Engineer: The target is an antibiotic biosynthesis monooxygenase from Microbacterium sp. JB110, and the site combines helices, strands and a loop near its C-terminus.

Target sequence: MLAITTRRPSSLAGCATRRDAAMADHGTAGVLTAVVTMTVKPDREEDYLAFVTGVMETVHREEPDVLLYVMHRHPQLPHTFVWVERYASRAALEAHSGSVHMAAAFQELPQFLTAPPEILELEQSLPA

Starting nanobody, numbered sequentially along the chain: QVQLVETGGGLVQTGGSLRLSCKASGRTSSIKVMGWFRQAPGKERDFVAKIYIPYDWITYADSVKGRFTISRDNASNMVYLLMNNLKPEDTAVYYCAASRRQRSDLDEPEDYDYWGQGTQVTVSS

The two are predicted to dock like this:
């Protein structure tokens, strides 16, 4: 998907574990949510779906600190897909967006799209 | 607290080429879009080109399409504007700009949060 921030590579994910992610979710500090909307060229939808299925599988396999990484078809808008993503921390997000597999995805995705992805970054409100 | 610094401006003959560079420093992780604007004497700042990060979605003003190329180097926080086949009407101060907002219609100066000091490009006939 789904870089939400600049593509500055960050290898720091050292404190992020599943236990730490669960603690962050309960305390809400550091957990980040992104909602990314992609509008796909009508004649490229099948190719887009095949491509992003591979990306999603790689993220699920290789990135334990990505807590949620799920695509939805928009119920009203044709060829429009909405990704909901949750990251255990800023470090997890930076590791995701700086990964080799996401760098490749970022280069390939524009060919399928009619517009730049719309990105909405959210922080949990409890500390606010 | 993002600083943008342009380099590469100068004097060039009609038909020539220049490459402008913009280095971003400071809190650059918040930048979603980088772009170039230009301002000729007595005129408003006009959109030239922009690039969305990280997908590298690129848009150009009609007047420069096919002659100018925007690109970026992810590792160095650099954005470039390669200007080919320059014309006297391209004479202007060129500004690098950056926005923390990500939308499809970032074509106006007020859409951008950070600005460089500008670099002069002069195209002689």
């Amino acid at each position: 998907m789904l870089a939400i921030t600049t593509r500055r590579p960050s290898s720091l994910a050292g404190c992020a574990t599943r236990r730490d992610a669960a603690m962050a979710d309960h305390g809400t500090a550091g957990v980040l949510t992104a909602v990314v909307t992609m509008t796909v060229k009508p004649d490229r939808e099948e190719d887009y779906l095949a491509f992003v299925t591979g990306v999603m599988e790689t993220v699920h396999r290789e990135e334990p600190d990505v807590l949620l990484y799920v695509m939805h078809r928009h119920p009203q808008l044709p060829h429009t897909f909405v990704w909901v993503e949750r990251y255990a921390s800023r470090a997890a997000l930076e590791a995701h967006s700086g990964s080799v597999h996401m760098a490749a995805a970022f280069q390939e995705l524009p060919q399928f799209l009619t517009a730049p992805p719309e990105i909405l970054e959210l922080e949990q409100s409890l500390p606010a | 607290q993002v600083q943008l610094v342009e380099t590469g401006g100068g004097l060039v003959q009609t038909g020539g080429s220049l490459r402008l560079s913009c280095k971003a420093s400071g809190r650059t992780s918040s930048i979603k879009v980088m772009g170039w604007f230009r301002q000729a004497p007595g005129k408003e700042r006009d959109f030239v080109a922009k690039i969305y990060i990280p997908y590298d979605w690129i848009t150009y003003a009609d007047s420069v399409k096919g002659r100018f190329t925007i690109s970026r180097d992810n590792a160095s926080n650099m954005v470039y504007l390669l200007m080919n086949n320059l014309k006297p009407e391209d004479t202007a101060v060129y500004y690098c700009a950056a926005s923390r907002r990500q939308r499809s219609d970032l074509d106006e100066p007020e859409d951008y949060d950070y600005w460089g000091q500008g670099t002069q490009v002069t195209v002689s006939s």

How do they meet?

Analyst: Every structure and binding change here comes from computer prediction, with nothing measured in the lab. The nanobody's CDR2 residues Y52, P54, Y55 and W57 cover a mostly nonpolar target surface around F106 to P117. CDR1 and CDR3 add hydrogen bonds and a salt bridge.

Engineer: What happens with Y55→R + R103→Y?

Analyst: The pair is expected to reduce affinity, and no reliable pose emerges. Binder Y55 lies against target M1, M38, F106, L109 and P117, a greasy patch that probably suits arginine's charge poorly. CDR3's R103 has no stable contact to lose. The starting design remains the incumbent.

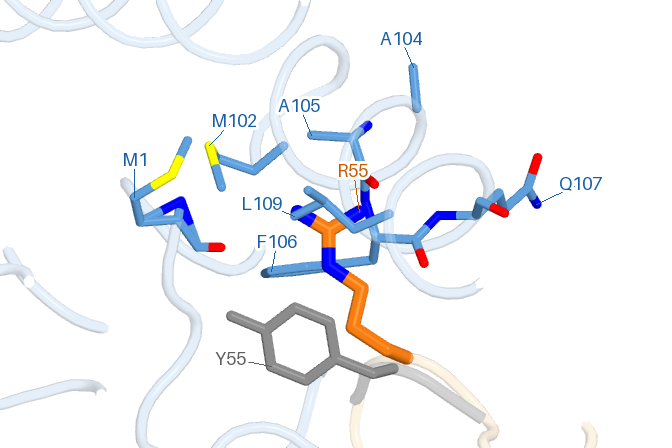
Y55→R overlaid on the earlier pose near target F106 and L109, with the old side chain gray, the new one orange and target residues blue. These views use one predicted model apiece and draw its polar contacts as dashes; the discussion ignores those that don't recur across predictions.

Engineer: And T28→G + Y55→H?

Analyst: This is expected to reduce affinity too, leaving the placement uncertain. Histidine keeps a ring at 55, but a smaller, more polar one. Binder T28 makes no lasting contact, though glycine could loosen CDR1.

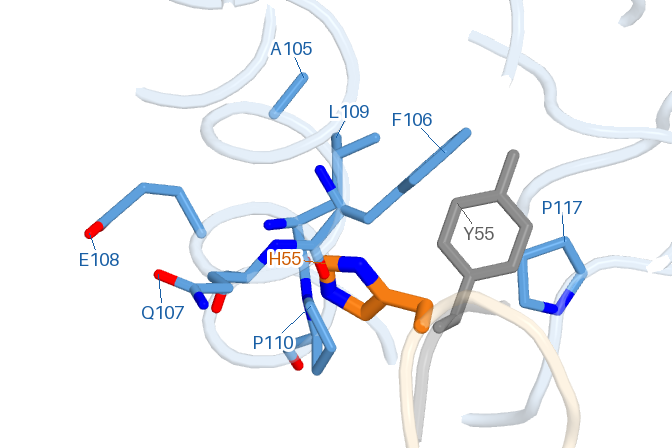
Y55→H overlaid on the earlier pose near target F106, L109 and P117.

Engineer: What about Y55→A alone?

Analyst: Alanine is expected to reduce affinity, with no dependable pose. This isolates position 55: a methyl group presumably cannot span the target patch that tyrosine covers.

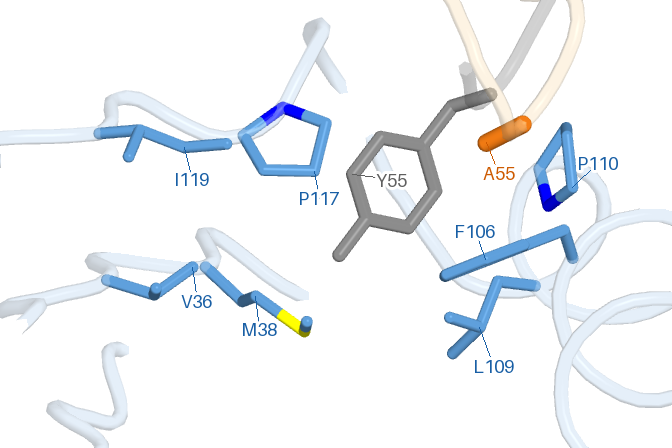
Y55→A near target M38, F106, L109 and P117.

Engineer: How does S29→G + Y55→D fare?

Analyst: It is expected to reduce affinity, and the complex is unresolved. Binder S29 has a backbone hydrogen bond to target T6, which glycine could in principle keep. Aspartate, short and charged among nonpolar neighbours, is the likelier problem.

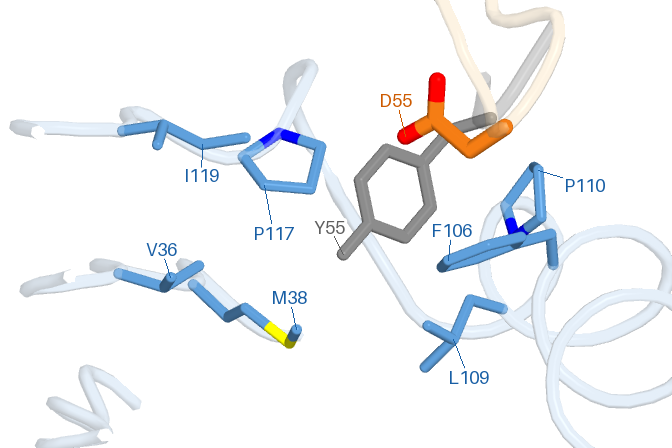
Y55→D near target M38, F106, L109 and P117.

Engineer: What does W57→M + Q102→I do?

Analyst: Together they are expected to reduce affinity, without a trustworthy pose. Binder W57 spreads across target P110 and L113 through P116, while Q102 hydrogen-bonds to the target's P117 backbone. Methionine lacks the broad ring and isoleucine the amide, so either could matter.

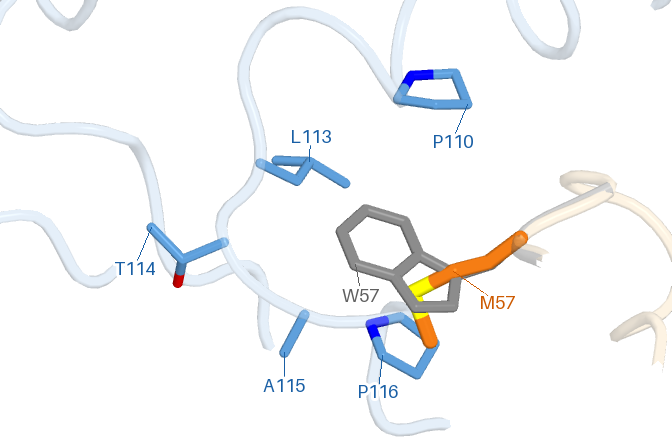
W57→M overlaid on the earlier pose near target P110 and L113 through P116.

Engineer: And P54→L + S104→R?

Analyst: This design is expected to enhance affinity greatly and becomes the incumbent. Leucine keeps proline's contact with target F106. Where serine touches target P116, arginine reaches A115 and E118, whose negative charge complements it. The pose also shifts: binder Q102 gains a backbone-to-backbone hydrogen bond with target I119, and Y55 leaves target M38. Neither substitution can take sole credit.

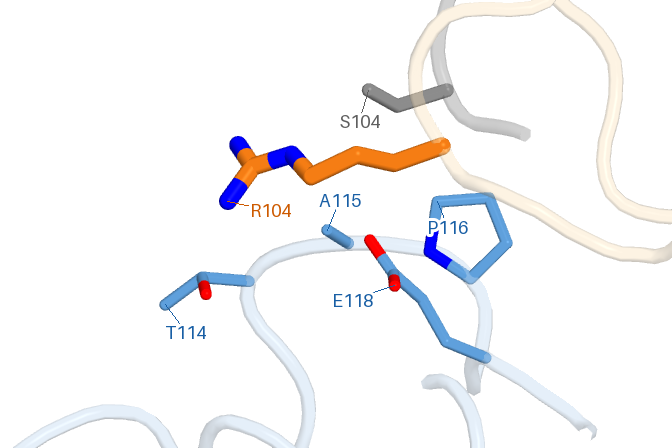
S104→R near target A115, P116 and E118.

Engineer: What does S29→K + I58→P do on that background?

Analyst: It is expected to enhance affinity, so both are carried forward. Binder S29 has no persistent contact in the incumbent, whereas lysine just grazes target E94, an opposite charge. CDR2 position 58 has no steady contact before or after, though proline might stiffen the loop. These contacts explain little of the gain.

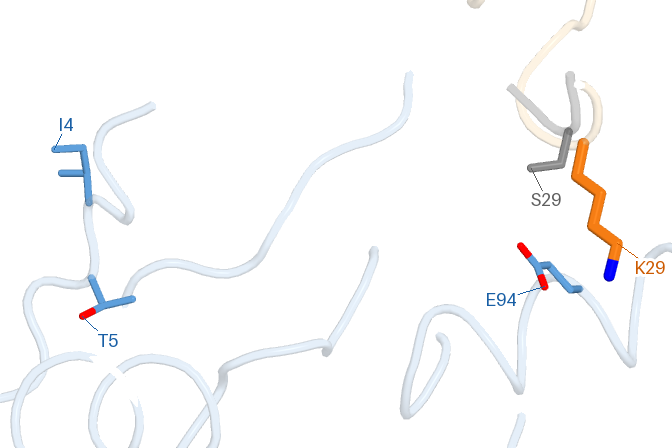
S29→K near target I4, T5 and E94.

Engineer: How about Y55→W + W57→Y?

Analyst: The swap is expected to reduce affinity sharply, and the pose becomes unreliable. The incumbent has tyrosine against target F106, L109 and P117, and tryptophan along the target's loop. Both positions stay aromatic, so ring size and shape probably matter at one or both.

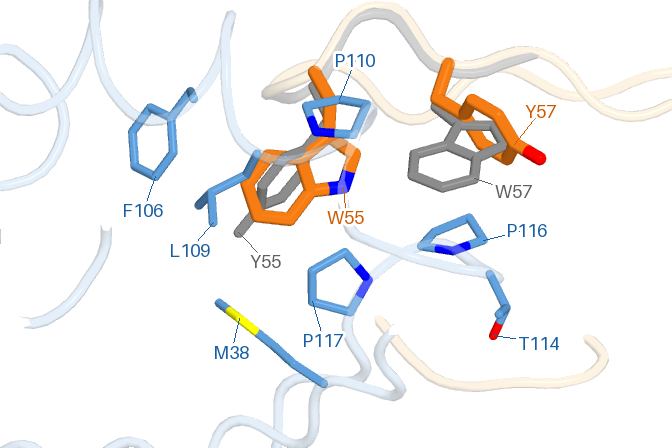
Y55→W + W57→Y overlaid on the earlier pose near target F106, L109, P110 and P116.

Engineer: And K29→R + Q102→F?

Analyst: These are expected to reduce affinity substantially. Arginine turns a glancing contact with target E94 into a salt bridge. Phenylalanine rests against target P117 and I119 but loses glutamine's hydrogen bonds to both backbones. Those bonds may outweigh the new charge pair, although the effects aren't separated.

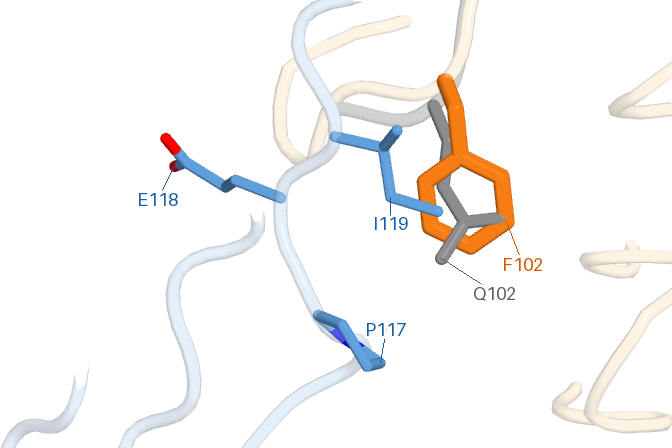
Q102→F near target P117, E118 and I119.

Engineer: What comes of L54→F + Y55→R?

Analyst: The combination is expected to reduce affinity steeply, with no credible placement. Both binder positions touch target F106 in the incumbent. Arginine again brings charge to a nonpolar patch, which could mask whatever the bulkier phenylalanine does.

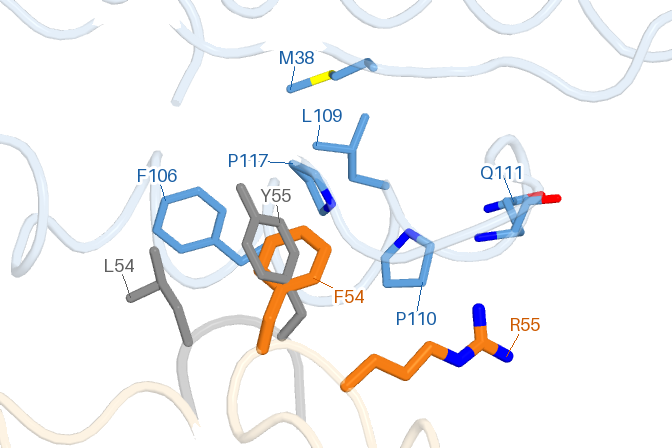
L54→F + Y55→R near target F106, L109 and P117.

Engineer: What about W57→I + R103→H?

Analyst: This is expected to reduce affinity heavily, leaving the pose in doubt. Binder R103 only brushes target E118, so suspicion falls on position 57. Isoleucine is hydrophobic but probably too compact to cover the target's loop as tryptophan does.

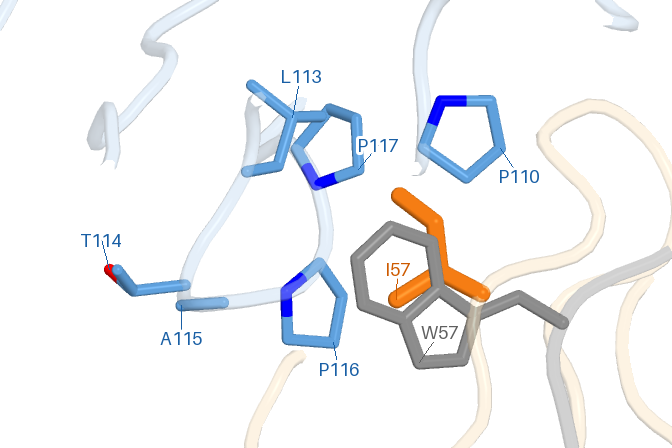
W57→I near target P110 and L113 through P117.

Engineer: And Y52→S + R104→G?

Analyst: They are expected to reduce affinity by a wide margin, and no convincing complex forms. Binder Y52 leans on target P116. R104 by now hydrogen-bonds to target T39 and the T37 and P116 backbones, touches A115, and forms a salt bridge with E118. Losing either large side chain could be costly.

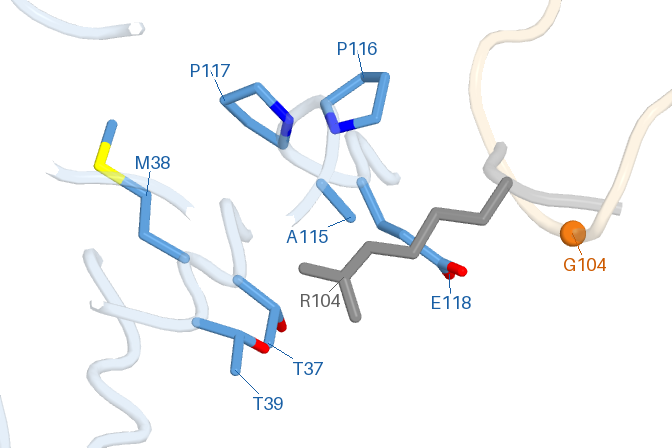
R104→G overlaid on the earlier pose near target T37, T39, P116 and E118.

Engineer: What does Q102→M do alone?

Analyst: It is expected to reduce affinity. Methionine sits against target P117 and I119 and keeps the backbone pairing with I119, but the hydrogen bond to the P117 backbone disappears. With similar length and no amide, it suggests that glutamine's polar tip matters.

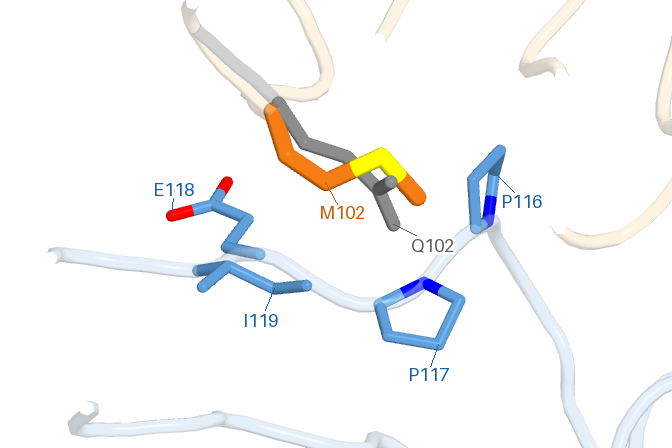
Q102→M near target P117 and I119.

Engineer: And K32→Y?

Analyst: Tyrosine is expected to enhance affinity, giving a new incumbent. CDR1 trades lysine's salt bridge with target E121 for a hydrogen bond to it, plus packing against I119 and E121. Binder K29 also settles against target E94. A ring with a hydroxyl seems to suit this mixed nonpolar and acidic spot better than charge does.

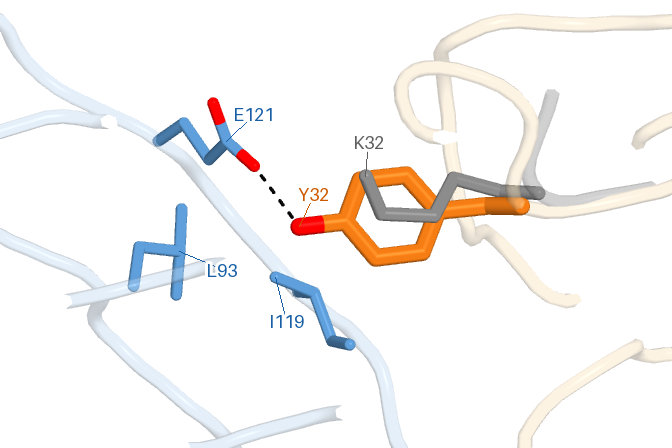
K32→Y near target L93, I119 and E121.

Engineer: How does W57→S fare?

Analyst: It is expected to reduce affinity drastically, with no secure pose, so the incumbent stands. This isolates tryptophan: small, polar serine presumably leaves target P110 and L113 through P116 uncovered.

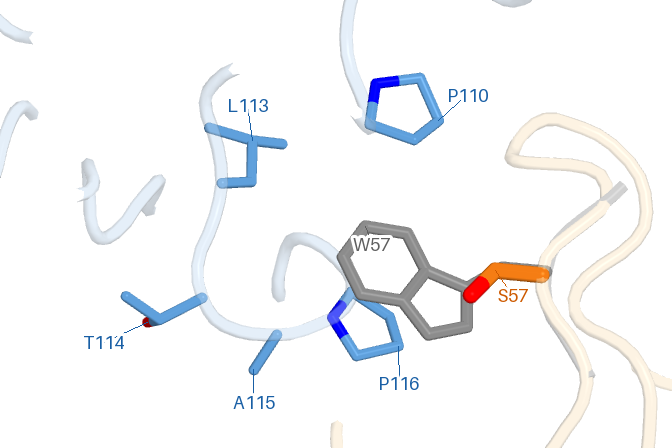
W57→S overlaid on the earlier pose near target P110 and L113 through P116.

Engineer: Which design is best overall?

Analyst: The one carrying S29→K + K32→Y + P54→L + I58→P + S104→R. Its modelled interface is confident, and it is expected to enhance affinity greatly over the start.

Its sequence: QVQLVETGGGLVQTGGSLRLSCKASGRTKSIYVMGWFRQAPGKERDFVAKIYILYDWPTYADSVKGRFTISRDNASNMVYLLMNNLKPEDTAVYYCAASRRQRRDLDEPEDYDYWGQGTQVTVSS

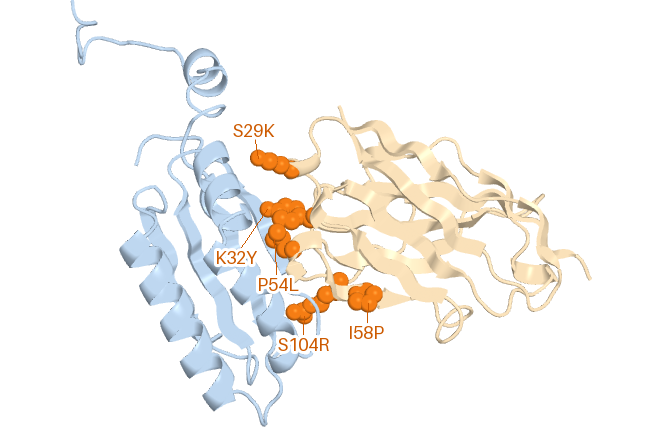
The final complex, with the target pale blue, the binder pale orange and side chains that differ from the start as orange spheres.

Engineer: So what does this target want from a binder?

Analyst: The predictions favor a nonpolar CDR2 core: tyrosine at 55 against target F106, L109 and P117, and tryptophan at 57 along the loop. Binder Y52 and L54 flank these, though neither is tested alone.

Around that core, they favor side chains that reach and hydrogen-bond: glutamine at 102 for the target's P117 backbone, tyrosine at 32 for target I119 and E121, and arginine at 104 for target E118 and T39. The case for binder K29 and P58 rests on their joint gain.

They argue against small or charged residues at 55, shrinking 57, swapping those two rings, or making 102 nonpolar. An added salt bridge is no guarantee of better predicted affinity.